Target, NIPSNAP domain-containing protein from Flavobacteriaceae: MMKKTILIAVLLSFYMGISQSSTHVSMIDYVQVLNKNKAEALFYYQNNWEQLRIQAIEKGYIVSYQLLETKPTPETPYTFMLITTYKNKAQYEASEKNFRKLIDAGDGLKLLNEKKPNDFRKIIIHQDNVKHWD
Starting binder, the first parent sequence: ESEEEELREFFKESFKKMKELVDNGKTKEAVYLYLYVQDYAEKAISEDNKKLKKIKKEFFDEVDEFMYKNMGSRF

Structure prediction before any mutation:
């Protein structure tokens, strides 16, 4: 009787932990490509932003990332959506400290050619604390 | 006095404030100030004004480098 009660309590605790997956929080940037420089912007994000996220996942600093492309319109003039997902608010609040460590350990910014970020992309919308409902 | 001098002073003070916000760990506020200055410059500088556009480019080239190094999770 007592051992079954303890087992049930352990299983209920495990079940409750699984049901709390919605503690994830994301940061989203919406990026406009400038001056028809999509190649420069994509290279920039794939070789800097994405590489940092691959390392961050490996180090346990973030849960996941998405580098997404959409077709720009006059109403929504952005081409890229940059999503970083953290397991909870605490991990989110530690983000800049953790990413600074990765950048300091790296080889600096990688660019396709002589154009600089201001020449080929503009961040037009930044969303913090994006909540997950899953 | 001149439009050019006013823009340079605005950029200088804005960058000083961005650095202060970053140094104090106020990263969200630093991002919003960056976006505000970006929007201000876009609206304030005529597409025909090559001199002011050059000032804007020089400013944002320097700011983007600073932000990558100090706030690379967001830039």
């Amino acid at each position: 009787m007592m051992k079954k009660t303890i087992l049930i309590a352990v299983l209920l605790s495990f079940y409750m932990g699984i049901s709390q997956s919605s503690t994830h929080v994301s940061m989203i940037d919406y990026v406009q490509v400038l001056n028809k420089n999509k190649a420069e912007a994509l290279f920039y994000y794939q070789n800097n932003w994405e590489q940092l996220r691959i390392q961050a996942i490996e180090k346990g600093y973030i849960v996941s990332y998405q580098l997404l492309e959409t077709k720009p319109t006059p109403e929504t003039p952005y081409t890229f959506m940059l999503i970083t997902t953290y397991k909870n608010k605490a991990q989110y609040e530690a983000s800049e400290k953790n990413f600074r460590k990765l950048i300091d350990a790296g080889d600096g910014l990688k660019l396709l050619n002589e154009k600089k970020p201001n020449d080929f992309r503009k961040i037009i919308i930044h969303q913090d604390n994006v909540k997950h409902w899953d | 006095e001149s439009e050019e001098e006013e823009l340079r002073e605005f950029f200088k003070e804005s960058f000083k404030k961005m650095k202060e916000l970053v140094d104090n760990g106020k990263t969200k506020e630093a991002v919003y100030l960056y976006l505000y200055v970006q929007d201000y410059a876009e609206k304030a500088i005529s597409e025909d004004n090559k001199k002011l556009k050059k000032i804007k480019k020089e400013f944002f080239d320097e700011v983007d480098e600073f932000m990558y190094k100090n706030m690379g999770s967001r830039f």
All binding effects described here were predicted by scoring computer-generated models of the interface; none was measured.

The binder was altered by Leu35Ile, Gly72Ala and Arg74Gln. Its predicted grip on the target was thereby kept about as it was, and the parent sequence stayed in place. Leu35, in helix 2, had rested against the target's Ile123, and Ile35 did the same. Gly72, in the C-terminal loop, had only grazed the target; Ala72 formed a backbone H-bond to Glu96 and touched Phe99 and Ile103. Arg74, in the same loop, had formed salt bridges with the target's Glu96 and Asp128 and an H-bond to His126. Gln74 kept only the contact with Met27, as expected of a side chain without charge. The contacts did not show why that loss cost so little.

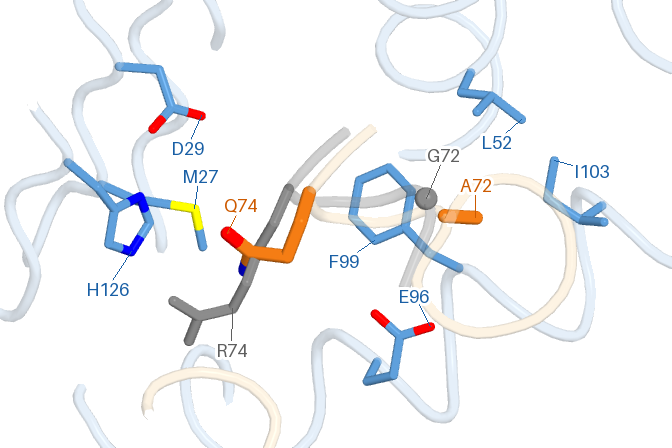
Close-up of Arg74Gln and Gly72Ala, with the old side chains in gray, the new ones in orange and target residues including Met27, Glu96, Phe99 and His126 in blue. These views use one predicted model apiece and draw its polar contacts as dashes; the text follows the consensus of the predictions, so the two can differ.

Computed Val31Ile, Leu35Lys and Gln38Ala vs. the parent sequence; the predicted outcome was strongly negative for binding, and none was kept. All three residues sit in helix 2. Val31 had touched the target's His126, while Ile31 made no lasting contact. Leu35 had lain on Ile123; Lys35 only brushed Ile123 and Ile124. Gln38 had covered Lys122 and H-bonded to the backbone of Ile123, and Ala38 did neither. A likely contributor was the charged lysine facing greasy isoleucines, but the three mutations were not separated.

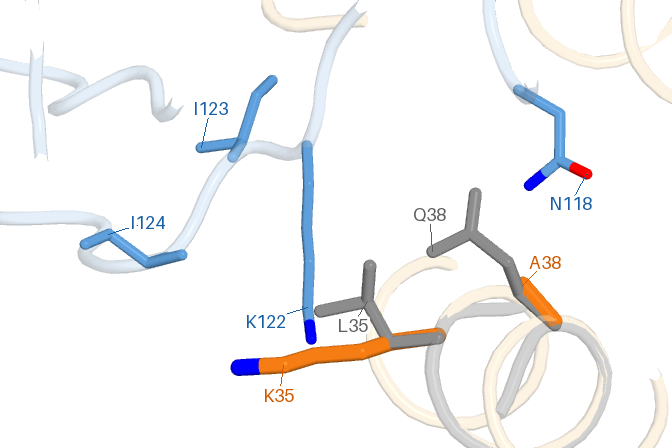
Close-up of Leu35Lys and Gln38Ala, the old binder laid onto the new pose, with the target's Asn118, Lys122, Ile123 and Ile124.

Against the target, Val22Tyr, Lys28Ile and Lys56Ile made for a worse binder by prediction, and the parent sequence was retained. Val22, at the end of helix 1, had skimmed the target's Arg100; Tyr22 gained an H-bond to it. Lys28, early in helix 2, had rested against Asp128, a contact that nearly vanished with Ile28. Position 56, in helix 3, touched nothing before or after. The backbone H-bond from the binder's Asn70 to Arg100 was also lost. Perhaps a greasy isoleucine suited the acidic Asp128 poorly, though the mutant does not isolate that effect.

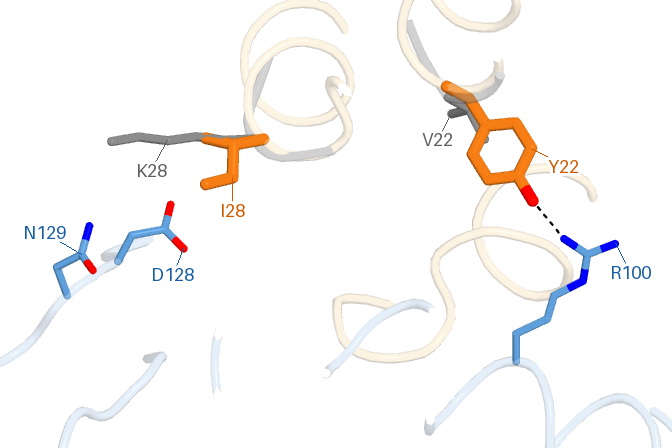
Close-up of Lys28Ile and Val22Tyr, with the target's Arg100, Asp128 and Asn129.

The binder was altered by Tyr32Ser and Phe75Leu. Its predicted grip on the target was thereby loosened, and neither mutation was adopted. Tyr32, in helix 2, had lightly touched the target's His126 and Asp128, and the much smaller Ser32 reached neither. Phe75, the last residue, had lain on Ile123 and formed a backbone H-bond to Tyr44; Leu75 preserved both. The contacts therefore pointed more towards the loss of bulk at position 32, but only as an inference, since the two changes came together.

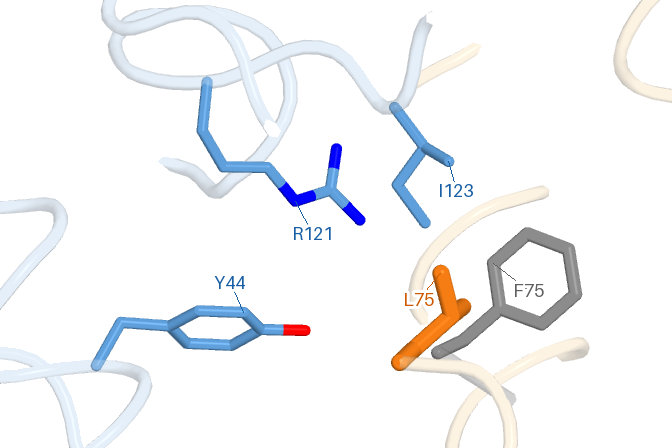
Close-up of Phe75Leu, with the target's Tyr44, Arg121 and Ile123.

Computed Lys28Ser and Phe75Ile vs. the parent sequence; the predicted outcome was flat for binding, so the parent sequence did not change. Ser28 replaced lysine's contact with the target's Asp128 by an H-bond, a reasonable exchange for a small polar side chain. Ile75 gave up Phe75's contact with Ile123, and its backbone H-bond went to Trp49 instead of Tyr44. Elsewhere, the binder's Tyr32 settled on His126 and its Asp64 on Pro117, while Tyr68 let go of Leu52.

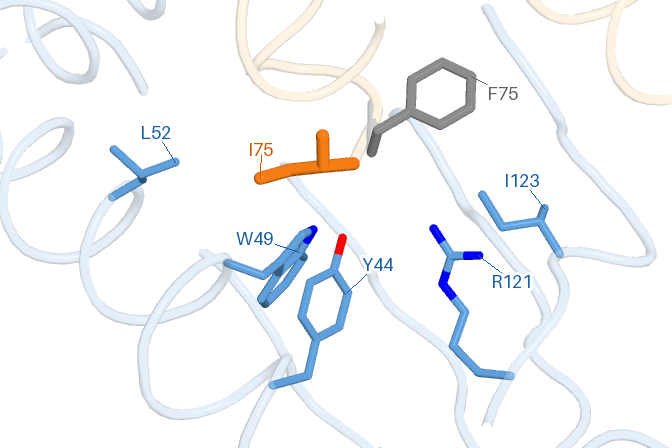
Close-up of Phe75Ile, with the target's Tyr44, Trp49, Leu52, Arg121 and Ile123.

Against the target, Leu35Ile and Arg74Gln made for an essentially unchanged binder by prediction, and the parent sequence stood. This was the first mutant without Gly72Ala, so in that setting the alanine appeared to matter little. Ile35 held the target's Ile123 and also reached His126, in keeping with a greasy side chain of similar size. Gln74 again lost arginine's salt bridges with Glu96 and Asp128, keeping Met27.

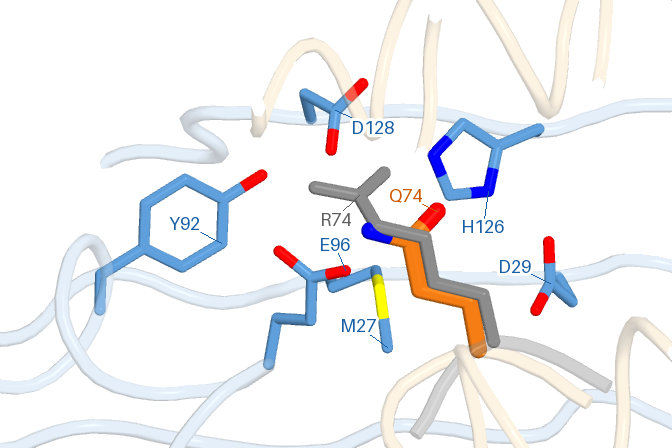
Close-up of Arg74Gln, with target residues including Met27, Glu96, His126 and Asp128.

The binder was altered by Val22Trp, Lys56Gln and Met71Tyr. Its predicted grip on the target was thereby greatly loosened, and the mutant was set aside. Trp22 grazed the target's Arg100 much as Val22 had, and position 56 still touched nothing. In the C-terminal loop, Tyr71 rested on Glu96 just as Met71 had. The visible losses lay elsewhere: the binder's Tyr68 came away from Leu52 and Ile103, and its Arg74 no longer lay against Glu96. Contacts at the mutated positions did not explain so large a drop.

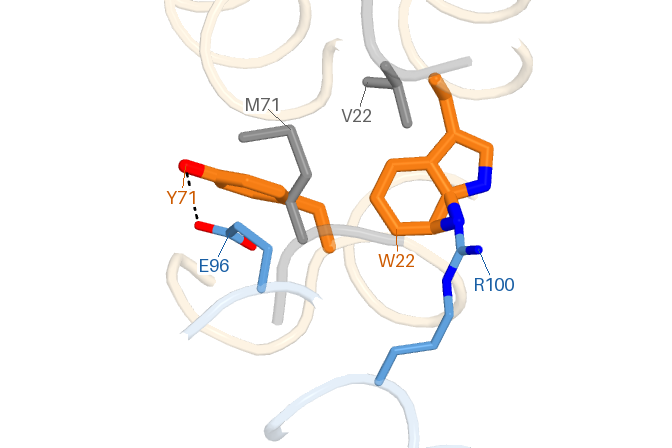
Close-up of Met71Tyr and Val22Trp, with the target's Glu96 and Arg100.

Computed Asp61Tyr and Arg74Asn vs. the parent sequence; the predicted outcome was strongly negative for binding, and both mutations were dropped. Asp61, in helix 3, had lain against the target's Lys116 while sitting near the like-charged Asp119. Tyr61 still touched Lys116, but without a negative charge to complement the lysine, which may have hurt. Asn74, like glutamine before it, kept Met27 and lost arginine's polar links. The backbone H-bond from the binder's Asn70 to Arg100 disappeared too, so the cause remained shared.

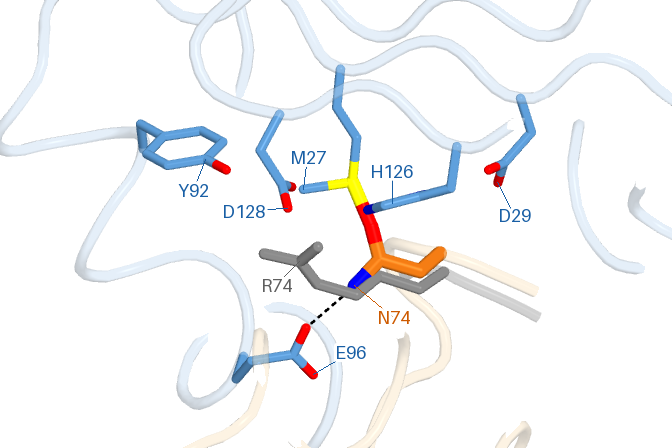
Close-up of Arg74Asn, with target residues including Met27, Glu96, His126 and Asp128.

Against the target, Lys57Gln, Tyr68Trp and Phe75His made for a worse binder by prediction, and the parent sequence was kept. In helix 3, Gln57 replaced lysine's salt bridge to the target's Asp119 with an H-bond. Trp68 held Tyr68's contacts with Leu52, Ile103 and Leu109 and added Asn48. At the C-terminus, His75 gained an H-bond to Arg121 but lost both the contact with Ile123 and the backbone H-bond to Tyr44. Losing the charge pair at position 57 could have contributed, but no single change can be blamed.

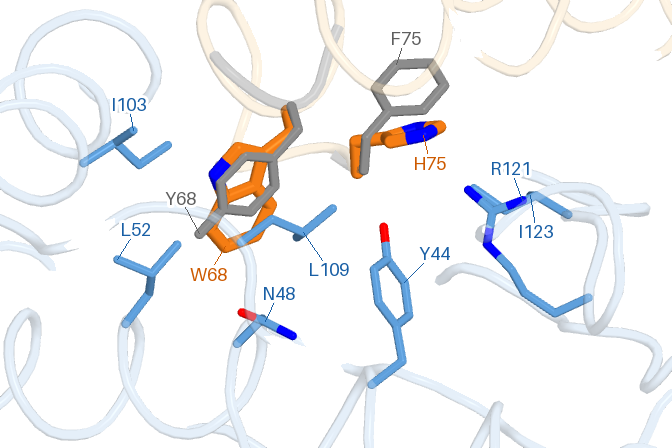
Close-up of Tyr68Trp and Phe75His, with target residues including Asn48, Leu52, Arg121 and Ile123.

The binder was altered by Glu42Gln and Asn70Gln. Its predicted grip on the target was thereby greatly loosened, and the parent sequence remained. Glu42, in helix 2, had formed a salt bridge with the target's Lys122, which uncharged Gln42 reduced to an H-bond. Gln70, at the end of helix 3, kept asparagine's backbone H-bond to Arg100. The lost charge pair was the more visible change, and a plausible part of the drop.

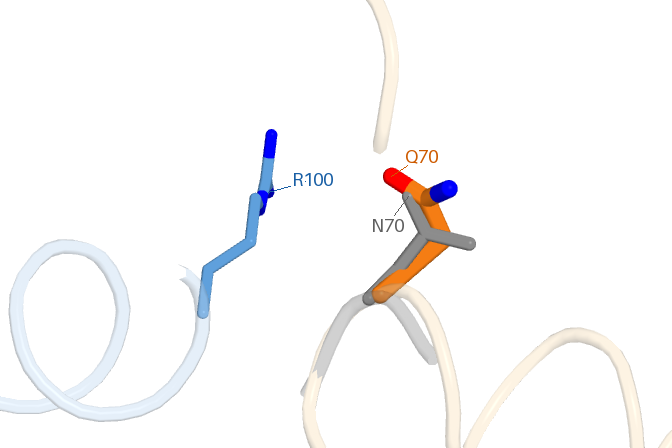
Close-up of Asn70Gln, with the target's Arg100.

Computed Lys28Tyr and Tyr68Met vs. the parent sequence; the predicted outcome was negative for binding, and neither mutation was taken up. Tyr28 still lay against the target's Asp128. In helix 3, Met68 kept Leu109 but lost tyrosine's contacts with Leu52 and Ile103. Replacing a broad aromatic ring with a slimmer chain may account for that lost coverage, though the share owed to position 28 is unknown.

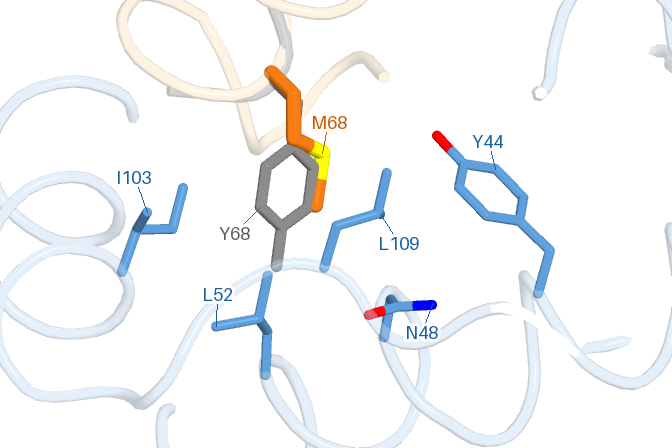
Close-up of Tyr68Met, with the target's Tyr44, Asn48, Leu52, Ile103 and Leu109.

Against the target, Tyr34Glu, Asp61Gln and Gly72Asn made for a far worse binder by prediction, and the parent sequence was unchanged. Tyr34, in helix 2, had brushed the target's Arg121; Glu34 touched nothing. Gln61 stayed on Lys116 but, like tyrosine there, lacked aspartate's complementary charge, a possible weakness. Asn72 actually gained a backbone H-bond to Glu96 and contacts with Phe99, Arg100 and Ile103. Against those gains, the binder's Phe60 lost Asn118, and its Asp64 lost the H-bond to that residue's backbone.

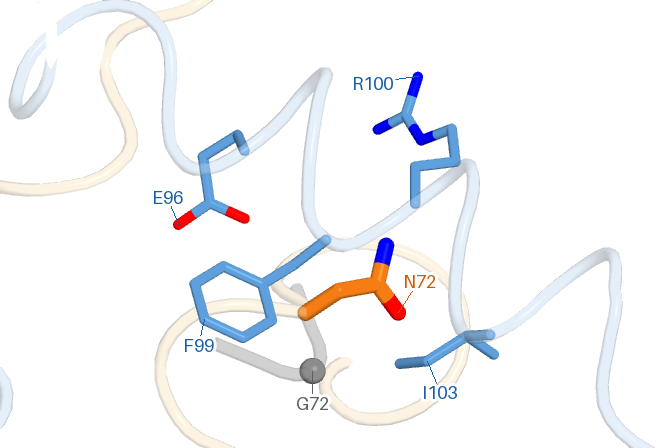
Close-up of Gly72Asn, with the target's Glu96, Phe99, Arg100 and Ile103.

The binder was altered by Tyr68Ser, Lys69Asp and Arg74Glu. Its predicted grip on the target was thereby greatly loosened, and all three mutations were discarded. Small Ser68 left only faint contacts where Tyr68 had covered Leu52, Ile103 and Leu109. Asp69, also in helix 3, retained a slight touch on Ile103 and lost the one on Arg100. Glu74 kept Met27, but put a negative charge where arginine had paired with the target's acidic Glu96 and Asp128. Repulsion there was a likely contributor, alongside the lost bulk.

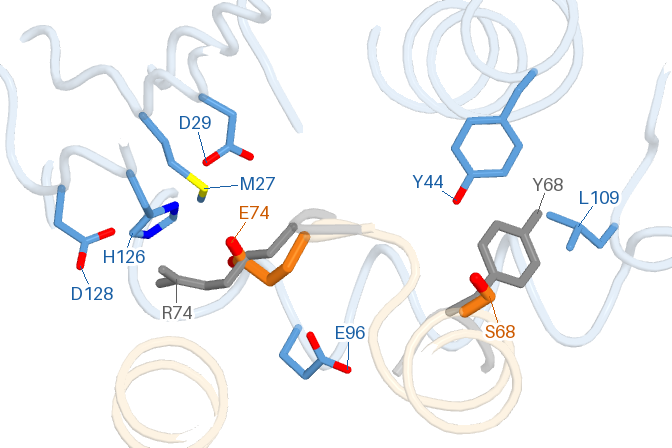
Close-up of Arg74Glu and Tyr68Ser, with target residues including Met27, Glu96, Leu109 and Asp128.

Computed Lys28Ser, Arg74Gln and Phe75Ile vs. the parent sequence; the predicted outcome was positive for binding, and this mutant became the new parent sequence. Ser28 H-bonded to the target's Asp128, Gln74 kept Met27 without arginine's salt bridges, and Ile75 formed a backbone H-bond to Arg53 in place of the one to Tyr44. The binder's Tyr32 now touched His126 and H-bonded to its backbone. Lys28Ser with Phe75Ile alone had been flat, so Arg74Gln seemed to help in their company, although it had been flat beside Leu35Ile. The contacts did not reveal why.

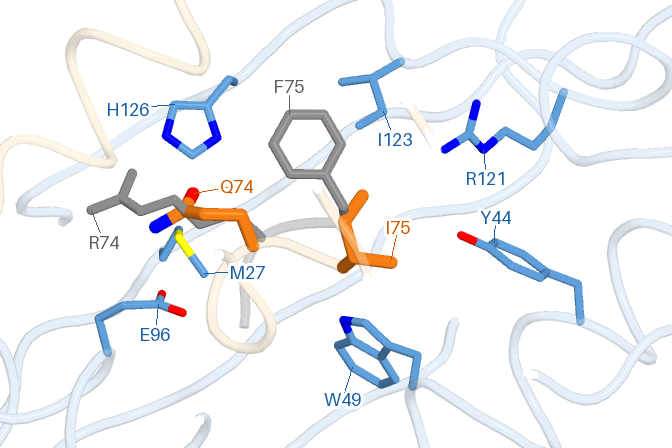
Close-up of Arg74Gln and Phe75Ile, with target residues including Met27, Trp49, Glu96 and Ile123.

Against the target, Phe60Arg and Gly72Ser made for a worse binder by prediction, and the new parent sequence was retained. In helix 3, Arg60 still lay on the target's Asn118 as Phe60 had. Ser72 kept glycine's backbone H-bond to Glu96 and added an H-bond to Arg100 and contacts with Phe99 and Ile103. Meanwhile the binder's Asp61 lost Lys116 and its Thr27 came off Glu96. The extra contacts at position 72 evidently did not ensure a better prediction; what caused the decline was unclear.

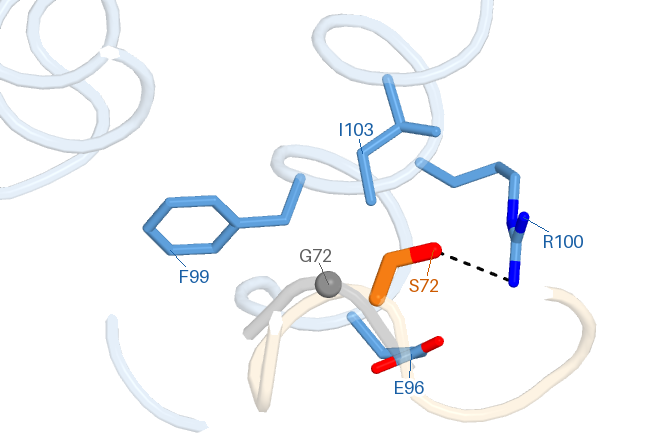
Close-up of Gly72Ser, with the target's Glu96, Phe99, Arg100 and Ile103.

The binder was altered by Asn70His and Ser73Thr. Its predicted grip on the target was thereby tightened, and both mutations joined the parent sequence. His70 gave up asparagine's H-bonds to the target's Arg100 for slight contacts with Glu96, Arg100 and Ile103. In the C-terminal loop, Ser73 had H-bonded to Glu96 and, through its backbone, to Arg53 and Glu96; Thr73 kept only a backbone H-bond, now to Trp49. In helix 2, the binder's Thr27 gained an H-bond to Glu96 and Ser28 one to His126. Those gains may have helped, but the local losses left the improvement largely unexplained.

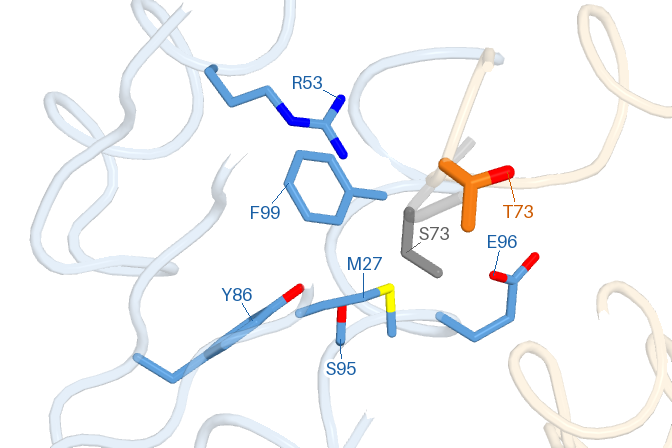
Close-up of Ser73Thr, with target residues including Met27, Arg53, Ser95, Glu96 and Phe99.

The last parent sequence was the best overall, predicted to bind better than the start and carrying Lys28Ser, Asn70His, Ser73Thr, Arg74Gln and Phe75Ile: ESEEEELREFFKESFKKMKELVDNGKTSEAVYLYLYVQDYAEKAISEDNKKLKKIKKEFFDEVDEFMYKHMGTQI

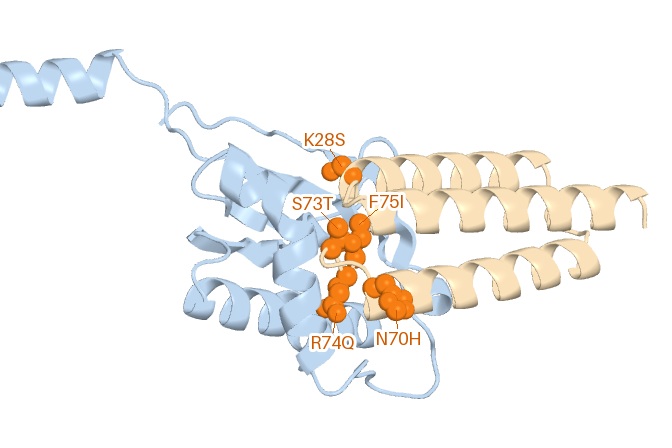
The whole final complex, with the target in pale blue, the binder in pale orange and the side chains that differ from the start as orange spheres.

The predictions favored a binder that meets this target with helix 2, helix 3 and the C-terminal loop. In helix 2, position 35 needs a greasy side chain against the target's Ile123: leucine and isoleucine both served, whereas lysine appeared only in a much weaker mutant. Gln38 and Glu42 are best kept for Lys122, and Tyr32 for His126 and Asp128. Position 28 favored small, polar serine; isoleucine and tyrosine there came only with weaker predictions, though never alone.

In helix 3, Lys57 pairs with Asp119, Asp61 lies by Lys116, and Asp64 pairs with Arg121; keeping these charges is the cautious choice. Tyr68 is also best left alone, since tryptophan, methionine and serine all appeared in weaker mutants, even though tryptophan kept every contact. Histidine at position 70 was favored only together with Thr73.

In the loop, glutamine at position 74 was tolerated or better, while asparagine and glutamate arrived in much weaker company; a negative charge facing Glu96 and Asp128 is worth avoiding. Isoleucine suited position 75 when paired with Ser28, while leucine and histidine came with losses. At position 72, extra contacts from asparagine or serine brought no predicted gain, so glycine remains the safe choice. Most of these mutations were tested in groups, so each lesson about a single position remains tentative.